The target is a DUF3231 family protein from Bacillaceae.

Target sequence: MTSTHIPITSSELANIWNSYQEKSMMMRMLEHFIEHADEEEKQLLLMHYNSAAKTVEVIKSIFQQEGAVIPIGFTESDIHKGVSKLYDYMFNIMYLHMMTKVEMSLYSLFAGMSYRKDILELFIELTAQSQEINKQCTQFLLEKGVLSRPPFVSMPKEVHFIENTAL

Starting nanobody, numbered sequentially along the chain: QVQLQESGGGLVQAGGSLRLSCAASGSDVSKYSMGWYRQAPGKEREFVAGILKTGIPAYADSVKGRFTISRDNDTVYLQMNSLKPEDTAVYYCAAERSFLSVSDDDYYYWGQGTQVTVSS

Backbone model:
Amino acid sequence: MTSTHIPITSSELANIWNSYQEKSMMMRMLEHFIEHADEEEKQLLLMHYNSAAKTVEVIKSIFQQEGAVIPIGFTESDIHKGVSKLYDYMFNIMYLHMMTKVEMSLYSLFAGMSYRKDILELFIELTAQSQEINKQCTQFLLEKGVLSRPPFVSMPKEVHFIENTAL
Amino acid sequence: QVQLQESGGGLVQAGGSLRLSCAASGSDVSKYSMGWYRQAPGKEREFVAGILKTGIPAYADSVKGRFTISRDNDTVYLQMNSLKPEDTAVYYCAAERSFLSVSDDDYYYWGQGTQVTVSS
Repeated sequence: MTSTHIPITSSELANIWNSYQEKSMMMRMLEHFIEHADEEEKQLLLMHYNSAAKTVEVIKSIFQQEGAVIPIGFTESDIHKGVSKLYDYMFNIMYLHMMTKVEMSLYSLFAGMSYRKDILELFIELTAQSQEINKQCTQFLLEKGVLSRPPFVSMPKEVHFIENTAL
Repeated sequence: QVQLQESGGGLVQAGGSLRLSCAASGSDVSKYSMGWYRQAPGKEREFVAGILKTGIPAYADSVKGRFTISRDNDTVYLQMNSLKPEDTAVYYCAAERSFLSVSDDDYYYWGQGTQVTVSS
């Protein structure tokens, strides 16, 4: 055993395992979206696809450095190319946007579960990546005039302690 | 501020090897991930290989098994073996504050590039 290597913990291994599966699956979805996208949408989707591809390669390298088998995930053999367009641009970008909401929470939790510097740094970067993708999707939907938000509500005019009977 | 200088490009026959170097200077280069990108005429710049500030390497599918990235303090190397005509491009070194960022304009320092030409 080398004195410079810190063993990976069970939670850290599980977290990169799950991140590999999720990112490799996301790449398959993006491949279909990109195949049918117009140039404006395609440019945004390719940026996210390339970033996901780099993420998958980083995670694979970590597994290999640990002498661990790379998890079963999804490859280009798991998608059928040349099929009819299944979704329009609004669905594609909103799907990606929605997934980043989940990812922002998940990767920040994984960072908080990390005790090895390389694992901690990975999940810090993935949290930031998810935030960046979210912002780009928001901007794209705004420019297309299709960003939807929850309804506005009236502001409270008083503050009260909740009554014991209100639950 | 980080300044980057590439070297080691040139002309090589298919199946040959080249070793690119990127010398980095500036404030605290150790805080950056380093990467190699390439741009062929009429094509967009594409990721080739990177090495995170933590030492983790990553490779594009098109170069896996043929290219090896390594880092020695302020210098990053790209060993390119089994070169193909499709590898012909200008190769750029980059220092990246966030290797996994989707945006390359706000977080990158770039070298001037070195030409790699692979003849058949």

All structures and binding outcomes here are computed, not measured.

## G55V

The starting nanobody is our template, the design to beat. Its CDR2 residue G55 only grazes target Q65. G55V vs. the template in predicted binding: a large advantage to the template. No reliable pose emerges, perhaps because the loop needs a backbone shape that glycine allows.

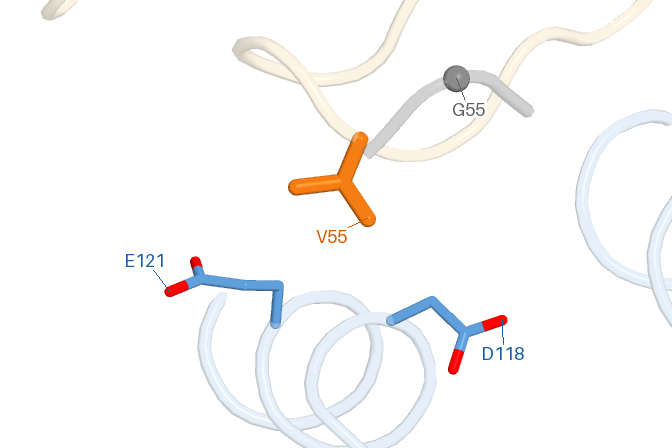
G55V near target D118 and E121, with the old side chain gray, the new one orange and target residues blue. Dashes in these pictures mark polar contacts in a single prediction; the text counts only contacts that most of the models share.

## L100V

In CDR3, L100 rests against target K54, E125 and L126, while its backbone hydrogen-bonds to S51, E125 and Q129. One would expect the L100V variant to bind more weakly than the template. Valine touches target T55 and E125 but gives up K54, L126 and the backbone bond to E125, and binder S101 and V102 lose their bonds to target E132. Leucine's reach probably helps seat the loop.

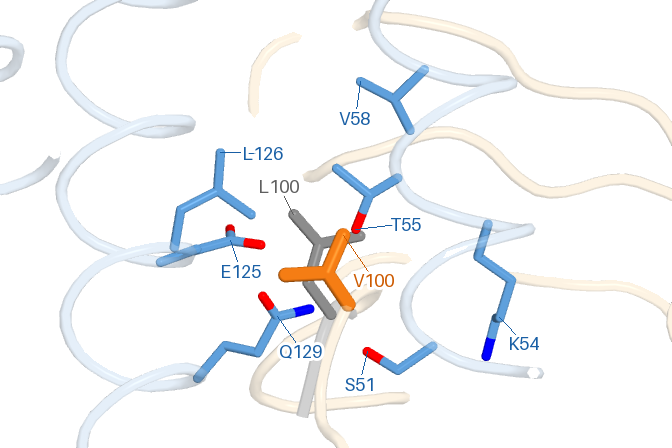
L100V among target S51, K54, T55, E125 and L126.

## K53L+V102I

Binder K53 brushes target E121, while V102 in CDR3 nestles against target H48, S51, E132 and I133. The variant's predicted binding falls far below the template's. It finds no convincing placement. Isoleucine may crowd a snug site, but either substitution could be responsible.

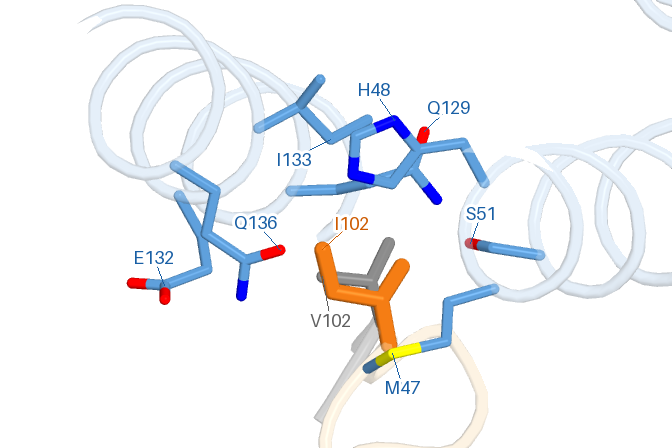
V102I with target H48, S51, E132 and I133.

## F99V

F99 in CDR3 lies against target K54 and V58, with backbone bonds to K54 and E125. The computed outcome of F99V is a large loss of binding. No dependable pose remains, suggesting that a small branched side chain cannot cover the surface the ring does.

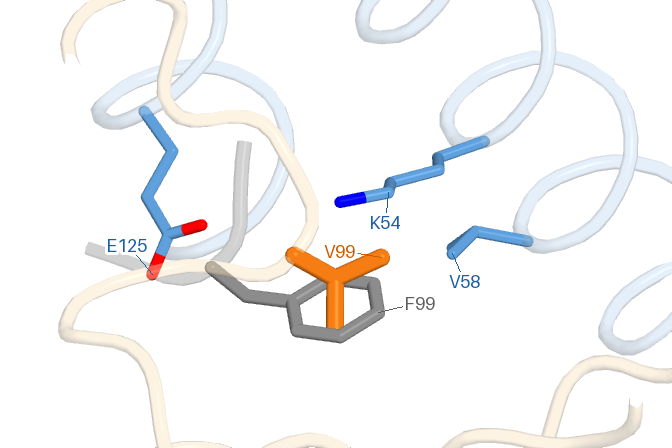
F99V beside target K54, V58 and E125.

## L52F

L52 in CDR2 also leans on target V58. L52F vs. the template in modelled binding: the template by a wide margin. The complex becomes uncertain. Both residues are hydrophobic, so the ring's size or shape is the likely trouble.

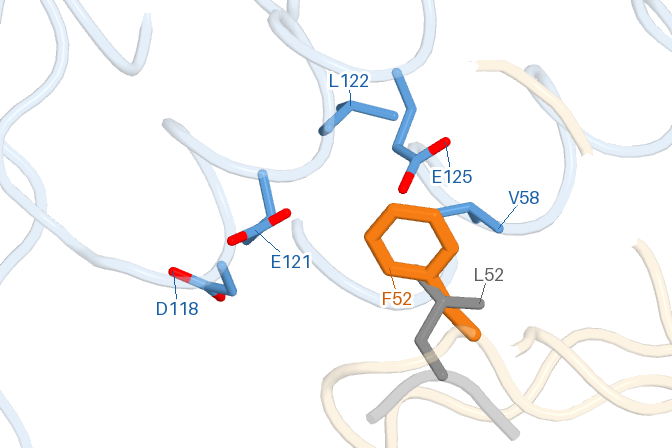
L52F near target V58, E121 and L122.

## Y59Q+L100R

Binder Y59 skims target E57, and L100 sits among target K54, E125 and L126. One would expect this variant to bind far more weakly than the template. It has no credible pose. Arginine may be hard to bury beside target K54, though its effect is not isolated.

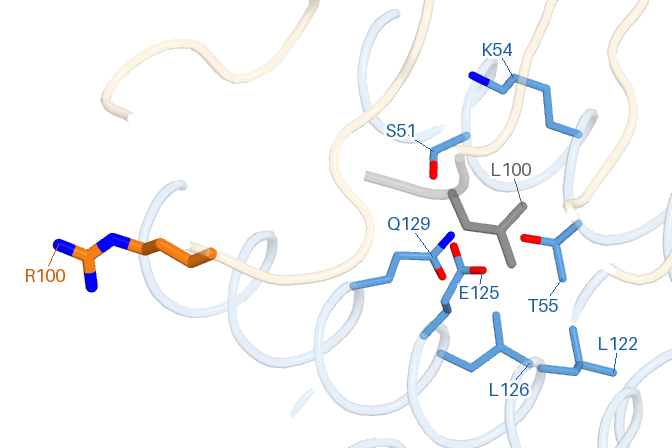
L100R laid onto the template's pose, with target K54, E125 and L126.

## P57I

P57 in CDR2 hydrogen-bonds through its backbone to target S61. The P57I variant's predicted binding parallels the template's, so proline stays. The bond survives, plausibly because it needs no particular side chain. A salt bridge from binder D61 to target K60 and contact between binder L100 and target T55 appear without evident benefit.

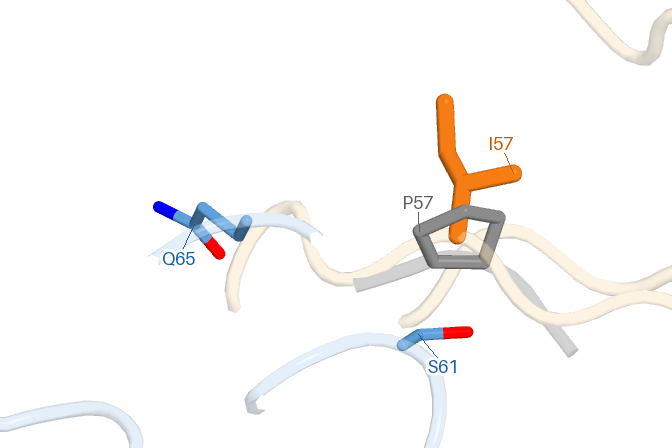
P57I beside target S61 and Q65.

## S101G

S101 in CDR3 hydrogen-bonds to target E132. The predicted outcome of S101G is a gain in binding, and this variant becomes the template. Glycine forfeits that bond and only grazes target S51. However, binder V102 switches its backbone bond from target E132 to Q136, binder L100 reaches target T55, and binder I56 meets target D118. Glycine's flexibility may let CDR3 settle more comfortably.

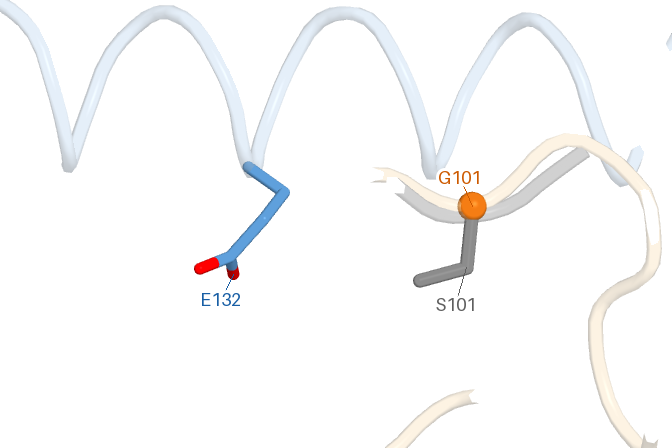
S101G beside target E132.

## G55Y+P57H+R97N+F99E

Binder G55 and R97 have no lasting contacts, P57 bonds to target S61, and F99 covers target K54 and V58. This variant vs. the template in predicted binding: a large advantage to the template. No clear pose results. Substitutions at G55 and F99 were each costly alone, making both suspects.

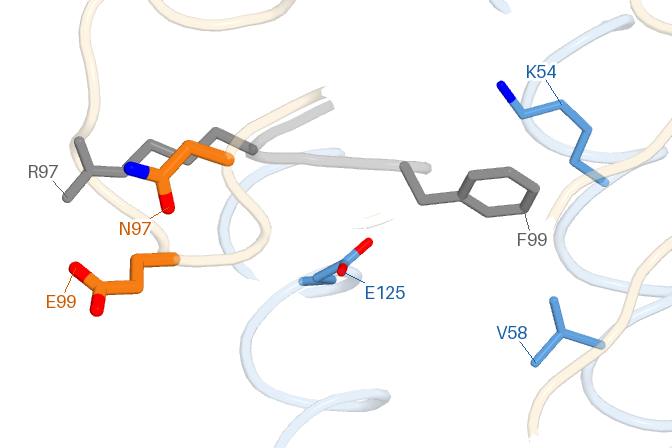
F99E and R97N laid onto the template's pose, with target K54, V58 and E125.

## A58K+S98H+F99H+Y107Q

Binder A58 touches target E57 and V58, S98 brushes target E125, F99 lies on target K54 and V58, and Y107 has no regular partner. One would expect much weaker binding than the template's. The variant cannot be placed reliably. Polar histidine may replace F99 poorly, or lysine may overfill the space at A58.

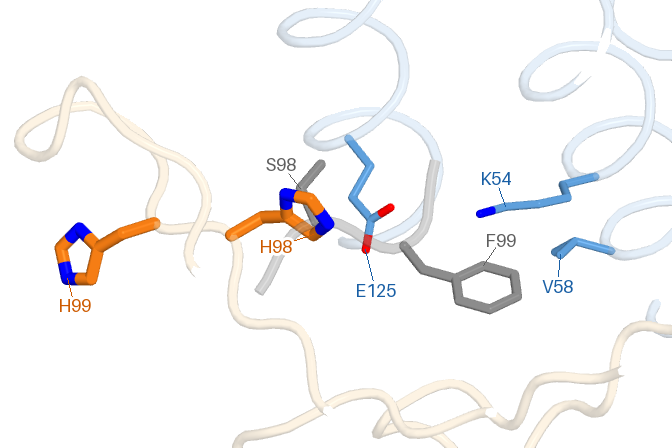
F99H and S98H laid onto the template's pose, with target K54, V58 and E125.

## P57I with G101 in place

Binder P57 still makes its backbone bond to target S61. The variant's computed binding again matches the template's, and proline is kept. Isoleucine preserves the bond, consistent with the main chain doing the work here.

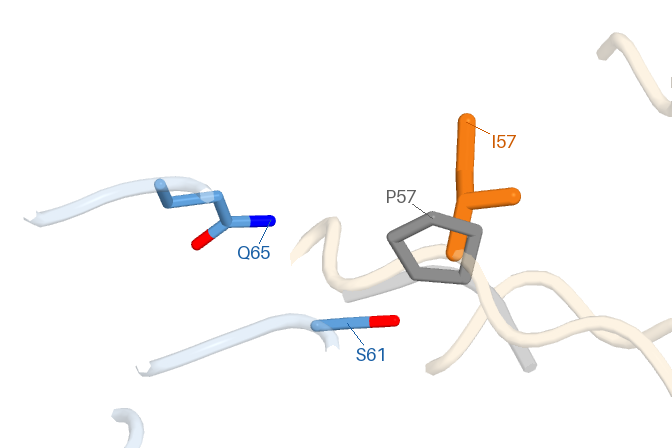
P57I with target S61 and Q65.

## S33Y+K53Y+G55D+L100F

Binder S33 and G55 lack persistent contacts, K53 now forms a salt bridge with target E121, and L100 fits against target K54, T55, E125 and L126. The predicted outcome is a large loss of binding. Without a trustworthy pose, added bulk, the removed charge and the replaced glycine all remain possible causes.

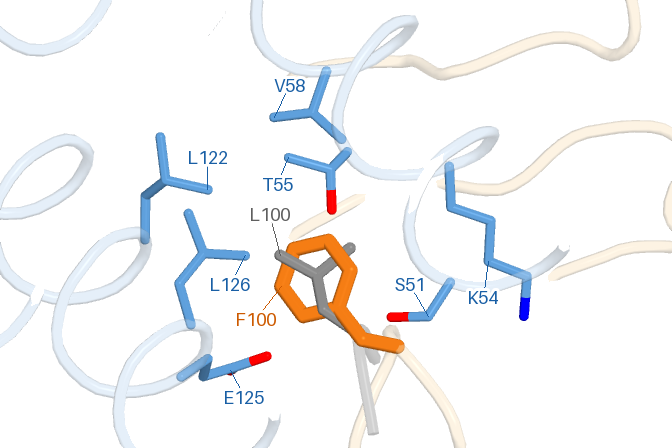
L100F among target K54, T55, E125 and L126.

## Y59H+S98T+L100Q+G101K

Binder Y59, S98 and G101 lightly touch target E57, E125 and S51 respectively, while L100 fills its site by target L126. Variant vs. template in computed binding: strongly in the template's favor. No settled pose appears. Glutamine may be too polar for the leucine site, and lysine may undo the freedom G101 offers.

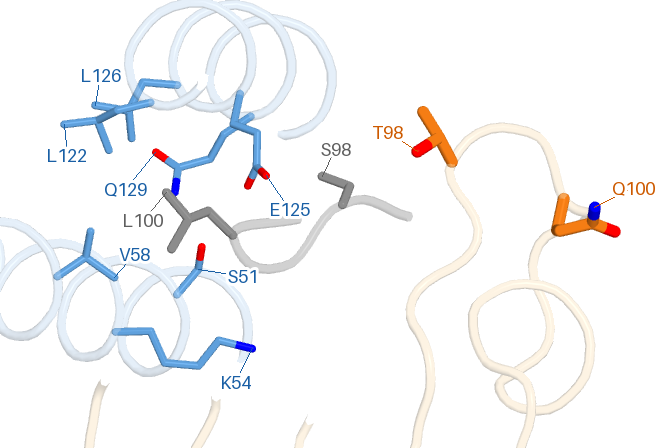
L100Q and S98T laid onto the template's pose, with target S51, K54, E125 and L126.

## I56T+E96L

I56 in CDR2 contacts target V58, I62 and D118, and E96 in CDR3 forms a salt bridge with target K54. One would expect this variant to bind more tightly than the template, and both substitutions carry forward. Threonine only skims the old partners and target S61 and Q65, while leucine makes no consistent contact. These thinner contacts do not explain the gain, and neither substitution can be credited alone.

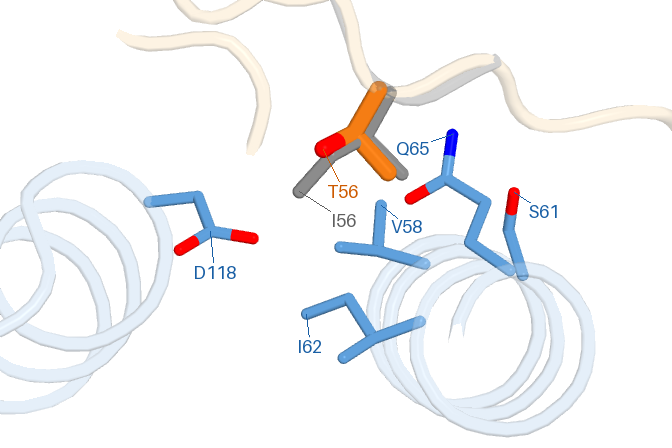
I56T near target V58, S61, I62, Q65 and D118.

## S98I

In this template, binder S98 hydrogen-bonds to target E125. The S98I variant's predicted binding is on a par with the template's, so it is not adopted. Isoleucine instead presses against E125, binder Y108 gains a bond to target K54, and binder V102 loses its bond to target Q136. The exchanges may roughly cancel.

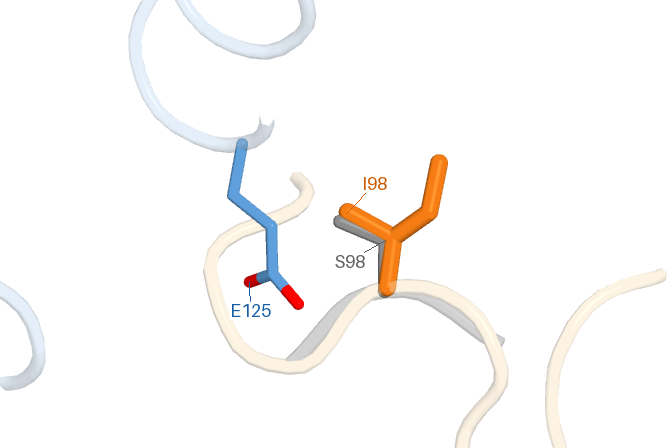
S98I beside target E125.

## Y59R+R97K+S98I+Y107T

Binder Y59 grazes target E57, R97 has no stable partner, and S98 and Y107 hydrogen-bond to target E125 and K54 respectively. The modelled outcome is a gain in binding, making this the template. Binder R59 still only grazes target E57, while I98 rests on target E125 and K97 brushes it. The bond from position 107 disappears, as does binder K64's salt bridge to target E57. Since S98I alone tied, the other substitutions presumably contribute, but the contacts do not show how.

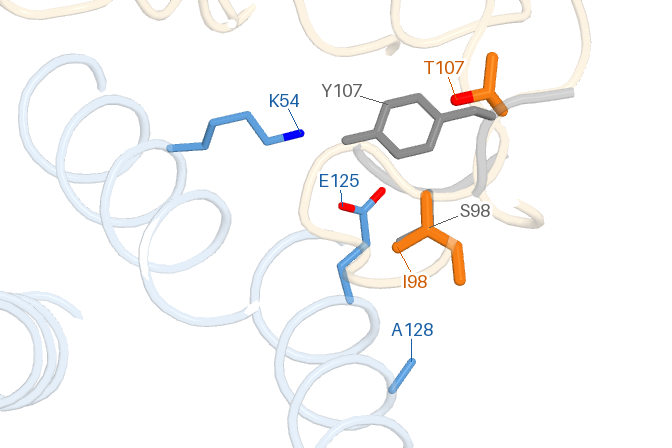
S98I and Y107T with target K54, E125 and A128.

## F99H+L100Q

Binder F99 and L100 together cover target K54, T55, V58, E125 and L126. F99H+L100Q vs. the template in predicted binding: the template, by far. No well-defined complex emerges. The replacements are similar in size but polar, suggesting that this surface prefers hydrophobic partners despite its charged residues.

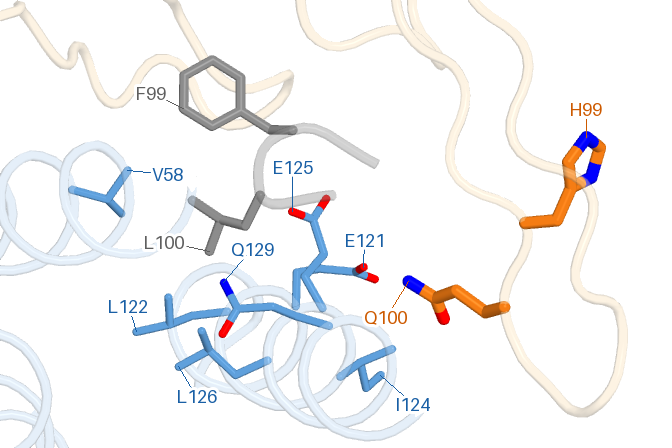
L100Q and F99H laid onto the template's pose, with target V58, L122, E125 and L126.

## T56N+P57Y+A58F+I98Q

Binder T56 lightly touches the patch around target I62, P57 holds target S61, A58 meets target E57 and V58, and I98 lies on target E125. One would expect this variant to bind much more weakly than the template. Its placement is unresolved. The aromatic rings may crowd CDR2 against the target helix, though no single cause is isolated.

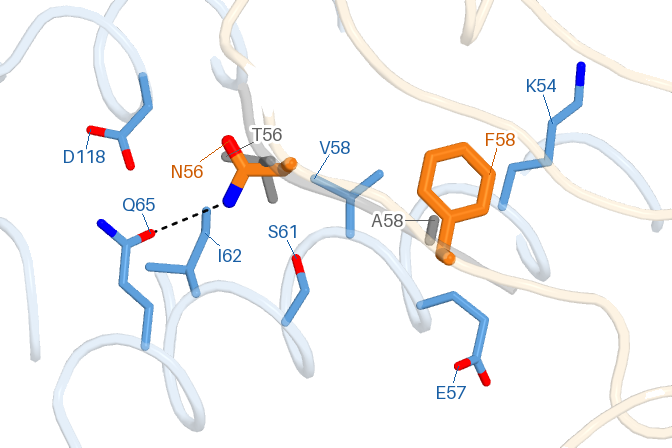
T56N and A58F near target E57, V58, S61 and I62.

## What the predictions favor

The best design carries I56T+Y59R+E96L+R97K+S98I+S101G+Y107T. It is predicted to bind far better than the starting nanobody, with moderate confidence in the modelled interface.

Final sequence: QVQLQESGGGLVQAGGSLRLSCAASGSDVSKYSMGWYRQAPGKEREFVAGILKTGTPARADSVKGRFTISRDNDTVYLQMNSLKPEDTAVYYCAALKIFLGVSDDDTYYWGQGTQVTVSS

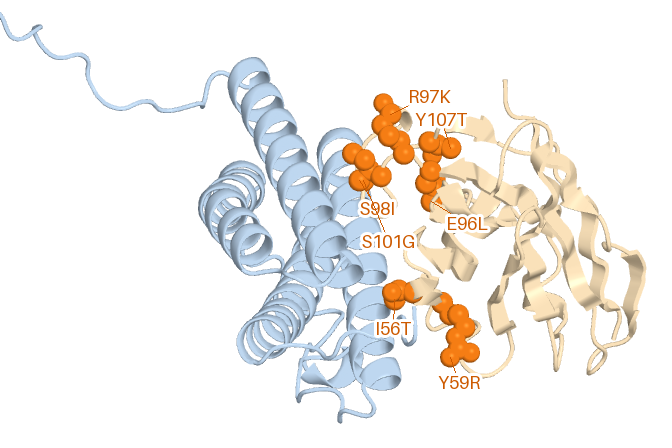
The final complex, with the target pale blue, the binder pale orange and side chains that differ from the start as orange spheres.

The predictions favor a hydrophobic stretch of CDR3 laid against the target's helices, using even the carbon stems of target K54 and E125 as packing surface. That means phenylalanine at binder position 99, leucine at 100, flexible glycine at 101 and probably valine at 102. The loop's backbone supplies hydrogen bonds to target S51, K54, E125, Q129 and Q136, while framework Y37 and F47 also engage target K54.

In CDR2, they favor leucine at 52 against target V58 and glycine at 55. Binder K53 pairs with target E121, T54 lies against target K117, D118 and E121, and small A58 meets target E57 and V58, though none of these was varied alone. Binder position 57 accepts proline or isoleucine, and 98 serine or isoleucine.

Side-chain hydrogen bonds and salt bridges need not all be preserved, since every predicted gain gives up some such contact. The changes to avoid are a ring at binder position 52, replacing G55, and shrinking F99 or L100. On the evidence of combined substitutions, polar or charged residues at 99 and 100 are best avoided too.